Side-Chain Substitutions in a Minibinder Against the Anti-Sigma F Factor Antagonist

The starting design is a 63-residue minibinder with four strands and a helix, modelled against a bacterial anti-sigma F factor antagonist.

Target: MPAPAREPATFLRLERLGELAILEPTDAVENLQWEMVEYVAELVLNPLKERPPNGIIVDLQRVNYIGSVFIALLLRFHKLVKLQGGDLVICCARPAARELLRITGLDTLWAIYETREEAIRALS

Starting design: EYKLEFFLDEDTPVRVRIFEKNGKVFYLVAVEEKDTIRIYAGEGKSIKEAKEEVKKLLEELKQ

Predicted complex (target, then binder):
């Protein structure tokens, strides 16, 4: 009988697309702990600093809930791209995440698009 | 804290972070490919368990 196993869950994926970067969190980010934020930022932001993107698209299609910890992480990415004169935008936000962004006012900070393709076009 | 960096193959750097905070042990594994970074994460009851989980992940990624 195999030992009980917990498979590591993909937390997030970053993909470069030309001068843009697409950040694809999974629902595992709903459990992101404050203790992890600096490590996650280090592992993703430091590679980006060599050639900073002109825009970041955060694709929320796999995420139901966004909490203050994940928002703090997004603000770190936003700061990076703003130093280059670019923007961070959201796409594919599910109803609960969209409502949270509206209630918190973050939808005035980050434009929200229905699809990834719309977000790419907007930042191109 | 535990940091490890190596190559999974010729061009695939892997960075591992294992750390303890508030009695919990966490691990992060970043796998870099040409245009992609994937982050895997999890918890363990101990540093030893976290290292075993990371080893298992890395074996699966080699397949």
């Amino acid at each position: 009988m195999p030992a009980p196993a917990r498979e590591p869950a993909t937390f997030l994926r970053l993909e470069r697309l030309g001068e843009l970067a697409i950040l694809e969190p999974t629902d595992a980010v709903e459990n992101l702990q404050w203790e992890m934020v600096e490590y996650v930022a280090e592992l993703v932001l430091n590679p980006l600093k060599e050639r900073p993107p002109n825009g970041i698209i955060v694709d929320l299609q796999r995420v139901n809930y966004i909490g203050s910890v994940f928002i703090a992480l997004l603000l770190r990415f936003h700061k990076l791209v703003k130093l280059q004169g670019g923007d961070l935008v959201i796409c594919c936000a599910r109803p609960a995440a969209r409502e949270l962004l509206r209630i918190t006012g973050l939808d005035t900070l980050w434009a929200i698009y229905e699809t990834r393709e719309e977000a790419i076009r907007a930042l191109s | 804290e535990y940091k490890l960096e190596f190559f999974l193959d010729e061009d695939t750097p892997v960075r591992v972070r294992i750390f303890e905070k508030n009695g919990k042990v966490f691990y992060l594994v970043a796998v870099e490919e040409k245009d992609t970074i994937r982050i895997y994460a999890g918890e363990g009851k101990s540093i030893k368990e976290a290292k075993e989980e990371v080893k298992k992940l890395l074996e699966e990624l080699k397949q």

The binder's fourth strand pairs with the target's N-terminal strand, making backbone hydrogen bonds to target A9, F11, L12 and L14. Its second and third strands cover a target helix bearing M36, Y39, V40, E42 and L43, while its own helix meets the target's N-terminal loop at P8. All structures and binding effects described here are calculated, and only experiment could confirm them. Substitutions always refer to the binder, and each variant is compared with the current lead, initially the starting design.

1. F19L+I37Y+Y40L gives a large predicted loss. No reliable pose emerges, so the new contacts are unknown. In the lead, F19 rests on the target helix, I37 on target L14 and P47, and Y40 on target A9 and T10. Tyrosine may be too bulky at position 37, but the substitutions cannot be separated.

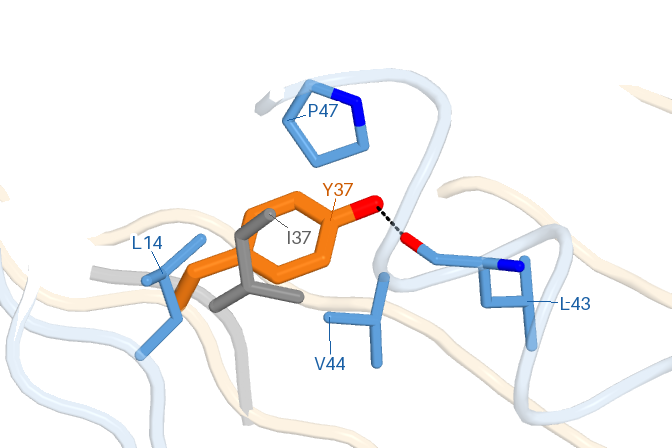
I37Y beside target L14, L43, V44 and P47, with the old side chain gray, the new one orange and target residues blue. Dashes in these pictures mark polar contacts in a single prediction; some don't hold up in repeat predictions, and the text doesn't count them.

2. K3L+Y27R leaves the prediction essentially unchanged. The binder gives up a faint contact from K3 to target E42 and the contact of Y27 with target P8, and neither replacement engages the target steadily. Both positions appear peripheral in this lead.

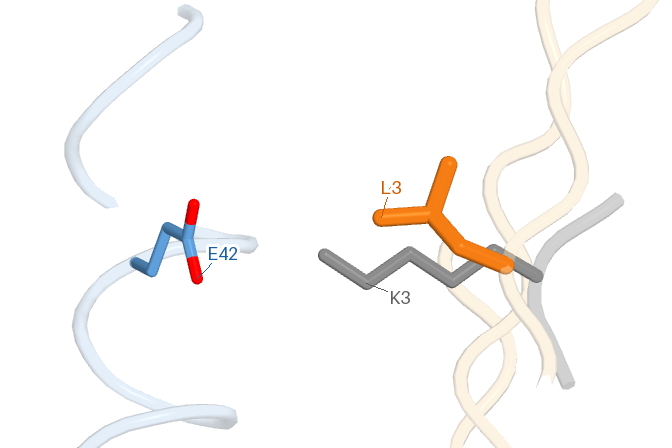
K3L with target E42.

3. E1Y+R15Q+Y40M is disfavored by the calculation. Binder Y1 loses the hydrogen bond that glutamate made to target Y39, while Q15 still meets target L43. M40 only grazes the target stretch from P8 to F11, where tyrosine lay against A9 and T10. A flexible methionine may cover this surface less well than a flat ring, though the lost hydrogen bond could also matter.

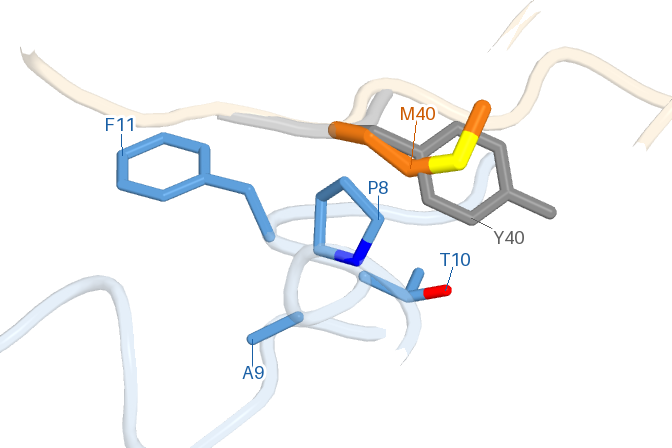
Y40M with target P8, A9, T10 and F11.

4. F19L+Y27W+E53D has no clear predicted effect. Binder L19 retains target E35 and Y39 but no longer reaches M36, and W27 and D53 lose their predecessors' contacts with the target loop. The tolerance of F19L here suggests that I37Y or Y40L was the greater problem in variant 1.

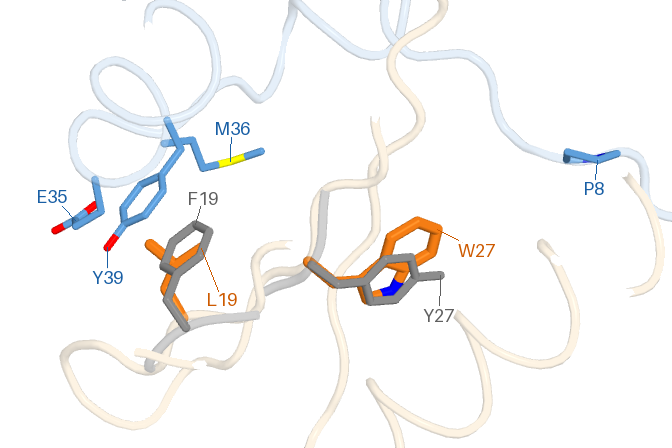
F19L and Y27W with target P8, E35, M36 and Y39.

5. For E32P+E49H, the result is a predicted loss. Binder E32 only brushed target P47, and position 49 has no stable contact before or after. Elsewhere, binder R15 loses target L43 and binder I39 loses target V44. Proline lacks the amide hydrogen used in strand pairing, so it may disturb the sheet that positions these residues.

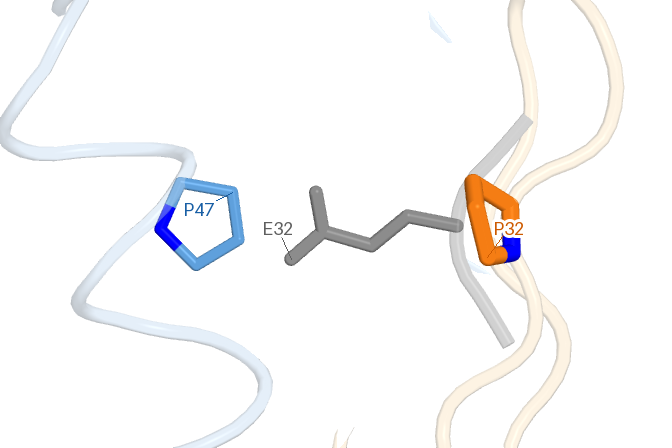
E32P with target P47.

6. Y27L+E32D+D35E is neutral in the calculation. Binder E35 keeps the backbone hydrogen bond to target R16, and its longer side chain lies along R16 and forms a salt bridge with target R51. Binder L27 loses target P8, while D32 remains marginal at target P47. The added charge pair brings no net benefit, perhaps because water competes for it.

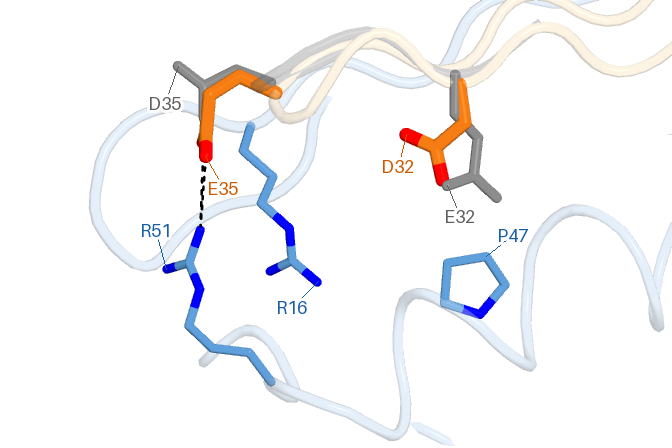
D35E and E32D with target R16, P47 and R51.

7. With R17Y+K56Y, predicted binding stays about level. Like arginine, binder Y17 lies against target Y39 and L43, and it replaces the salt bridge to target E42 with a hydrogen bond. Binder Y56 merely skims target R6. Position 17 thus seems able to do without a charge when it retains a polar link to E42.

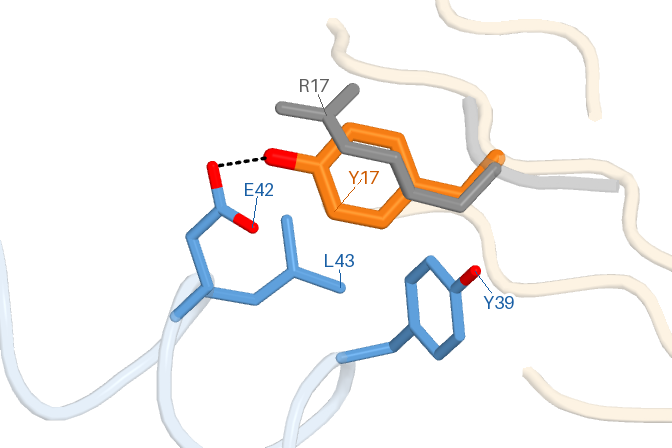
R17Y with target Y39, E42 and L43.

8. K56E+E60W yields a predicted gain and becomes the current lead. Neither original residue had a steady target contact, and E56 still has none. W60, however, settles against target E7 and P8, and binder Y40 now also reaches P8. Aromatic rings pack well against proline, making tryptophan the likelier contributor, although the charge reversal is not tested alone.

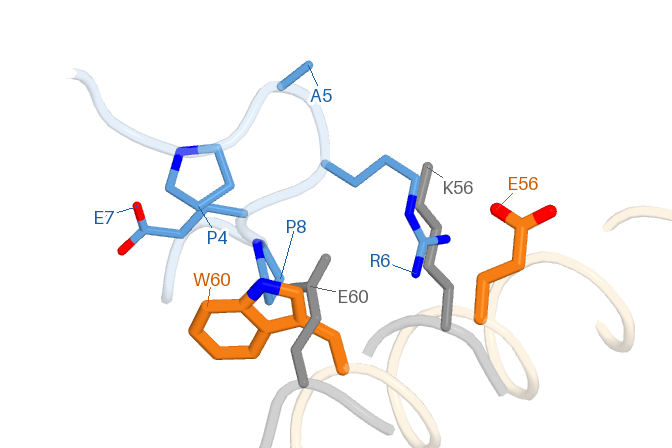
E60W and K56E with target P4, A5, R6, E7 and P8.

9. The calculation disfavors N22H+L28F+I39W. Binder H22 loses the hydrogen bond of asparagine to target E35, while F28 adds target M36 to leucine's contacts with Y39, V40 and L43. Binder W39 preserves the backbone pairing, but its side chain leaves target F11 for R13, L14 and L43, and binder A30 loses L43. Tryptophan may crowd the space between the target's strand and helix.

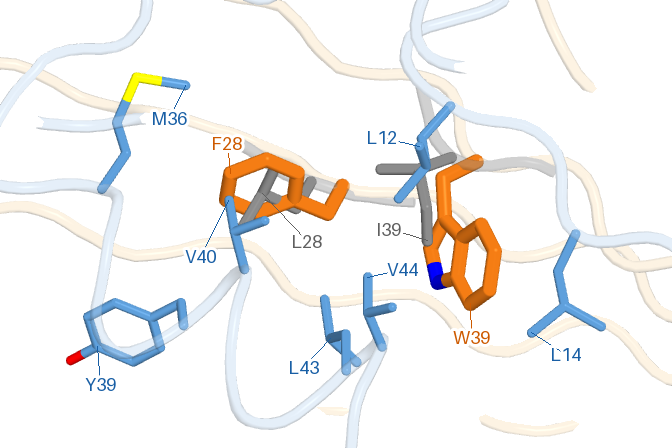
I39W and L28F with target L12, L14, M36, Y39, V40, L43 and V44.

10. I37V+R38N makes little predicted difference, and the lead stands. Binder V37 keeps the backbone bond to target L14 and the side-chain contacts with L14 and P47. N38 hydrogen-bonds to target R13, where arginine had placed like charges close together. This apparently better match produces no overall gain alongside the smaller residue at 37.

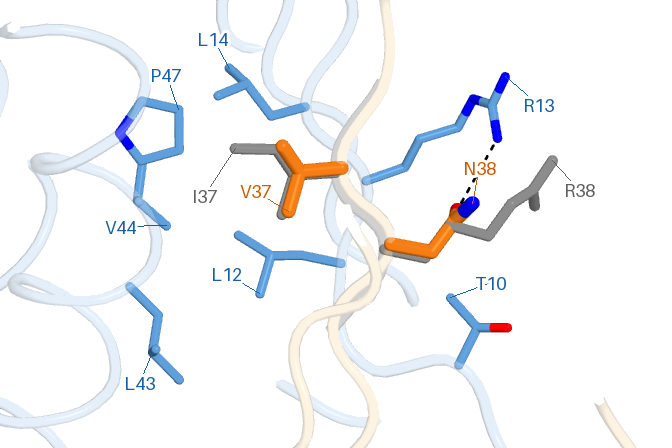
I37V and R38N with target T10, L12, R13, L14, L43, V44 and P47.

11. A predicted loss follows from R17L+D35F. Binder L17 still touches target Y39 and L43 but cannot pair with E42, and F35 keeps only the backbone bond to target R16. Comparison with R17Y suggests that the polar link to E42 matters, although replacing an acid with phenylalanine near target arginines may also be costly.

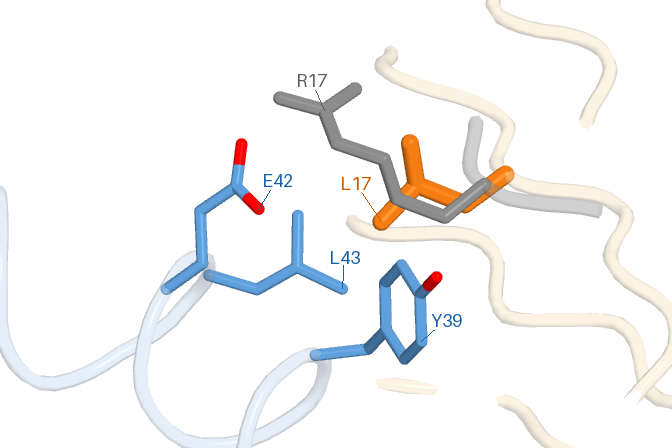
R17L with target Y39, E42 and L43.

12. A30W+A41F is strongly disfavored by the calculation, which finds no dependable binding arrangement. In the lead, these alanines sit directly against target L43 and F11, respectively. Their small size probably lets the sheet approach closely, so a large ring at either site could force the partners apart.

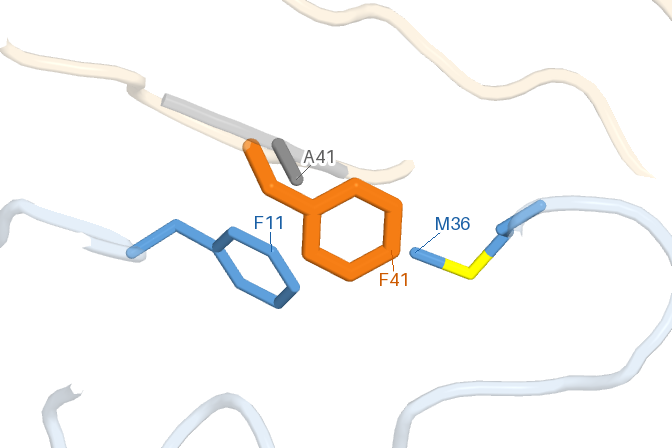
A41F with target F11 and M36.

13. R15L+Y40I+E56F produces a large predicted loss, with a pose too uncertain to interpret. In the lead, R15 contacts target L43, Y40 spans target P8 to T10, and E56 has no steady partner. Replacing Y40 also accompanied losses in variants 1 and 3, which implicates its ring without isolating it.

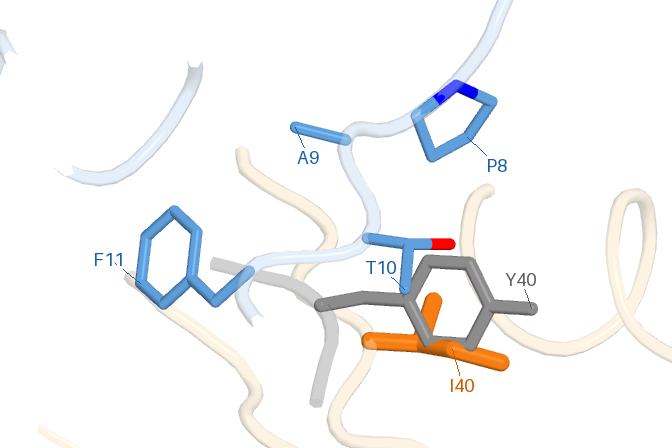
Y40I with target P8, A9, T10 and F11.

14. L28F+R38T+L57A is favored by the calculation and takes over as the current lead. Binder F28 keeps target Y39, V40 and L43 and adds F11 and M36, bridging the target's strand and helix. T38 only lightly touches the target strand but removes the positive charge beside target R13. A57 still meets target P8, and its smaller size may let the loop approach, since binder E56 now contacts target A5 and hydrogen-bonds to the R6 backbone. Binder A41 also regains its backbone bond to target A9. No substitution can be credited alone, but the result suggests that F28 was not the main liability in variant 9.

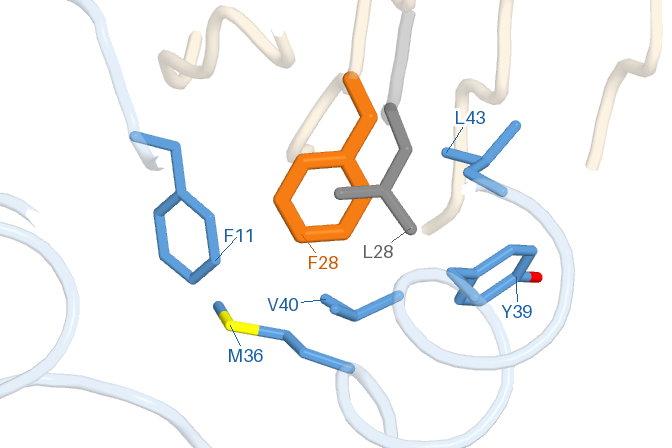
L28F with target F11, M36, Y39, V40 and L43.

15. R17P+F26M+A57M incurs a large predicted loss. Binder M26 and M57 preserve the contacts with target M36 and P8, respectively, and P17 still touches target Y39 and L43. However, the salt bridges from binder positions 17 and 3 to target E42 disappear, as do the contacts of binder R15 with target L43 and binder K21 with target E35. Proline plausibly distorts the second strand as well as removing a charge.

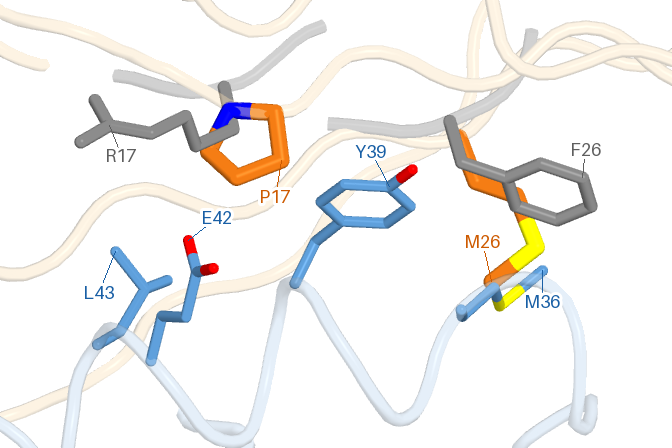
R17P and F26M with target M36, Y39, E42 and L43.

16. W60K+Q63T comes out as a predicted loss. Binder K60 forms a salt bridge with target E7 but surrenders tryptophan's broad contact from A5 to P8, and T63 loses a faint contact with target A5. Binder E56 also releases the loop, and Y40 loses target P8. Together with variant 8, this suggests that the loop is better held by a large ring than by a charge pair.

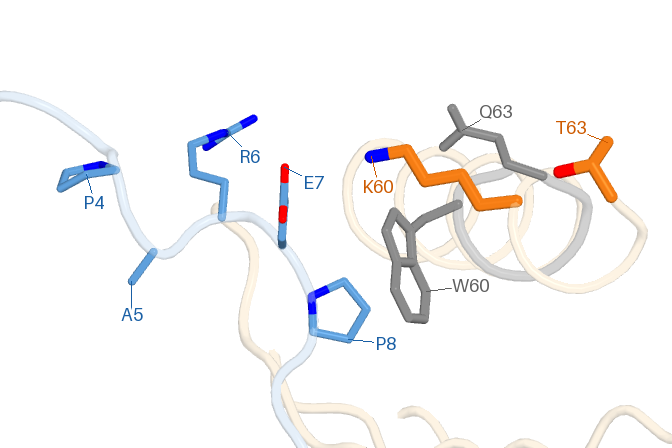
W60K and Q63T with target P4, A5, R6, E7 and P8.

17. The calculation is indifferent to E32R+D35E. Binder R32 forms a salt bridge with target E50, where glutamate had no steady contact. Binder E35 pairs with target R16 and R51 but loses the backbone bond to R16. Additional salt bridges at this edge again bring no net improvement.

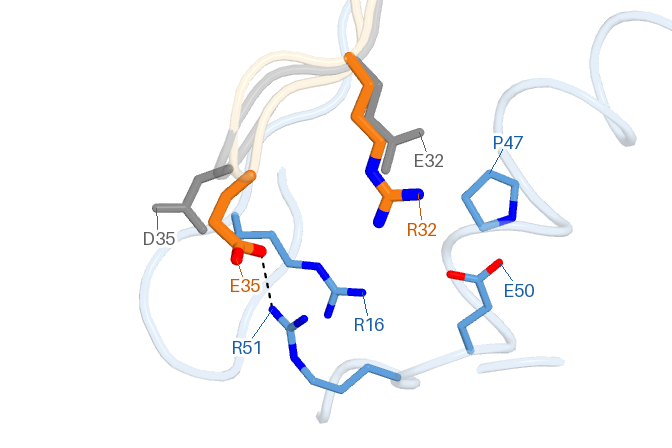
D35E and E32R with target R16, P47, E50 and R51.

18. D35E+I37L leaves predicted binding much as it was. Binder E35 keeps the backbone bond to target R16 and reaches target R51. L37 retains the backbone bond to target L14 and the contact with V44, but loses P47. Position 37 appears to accept aliphatic side chains of similar size.

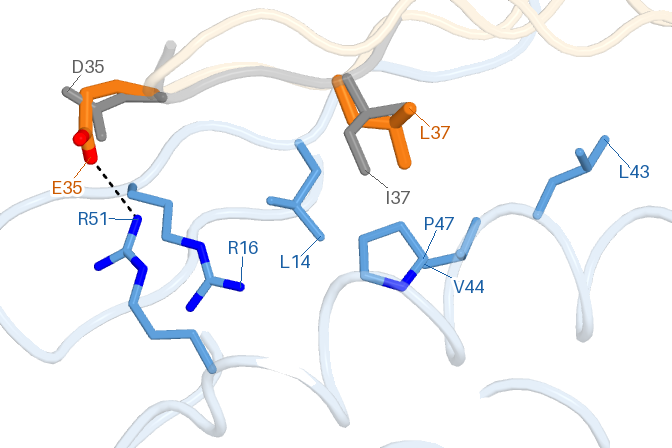
I37L and D35E with target L14, R16, L43, V44, P47 and R51.

The best design overall is variant 14, which carries L28F+R38T+K56E+L57A+E60W relative to the start. It shows a large predicted gain over the starting design, and its interface is modelled with confidence.

Final design: EYKLEFFLDEDTPVRVRIFEKNGKVFYFVAVEEKDTITIYAGEGKSIKEAKEEVKEALEWLKQ

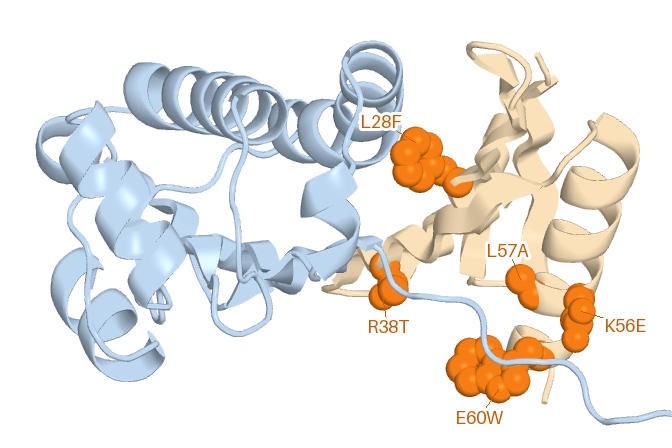
The final complex, with the target pale blue, the binder pale orange and side chains that differ from the start as orange spheres.

The predictions favor a binder that pairs its edge strand with the target backbone, through binder positions 35, 37, 39 and 41, and covers the adjacent hydrophobic surface. The preferred arrangement places phenylalanine at binder 28 against target F11, M36, Y39, V40 and L43, with medium aliphatic residues at binder 37 and 39 and alanines at 30 and 41. Binder 17 appears to need a long side chain with a polar tip for target E42, while a neutral polar residue at binder 38 avoids like charges at target R13. The target loop around P8 is best met by binder Y40 and W60, supported in the final design by E56 and a small residue at 57. The calculations argue against proline in the strands, large rings at binder 30, 37, 39 or 41, and removal of the rings at 40 and 60, although each inference rests on combined substitutions. Extra salt bridges from binder 32 and 35 offer no clear predicted gain.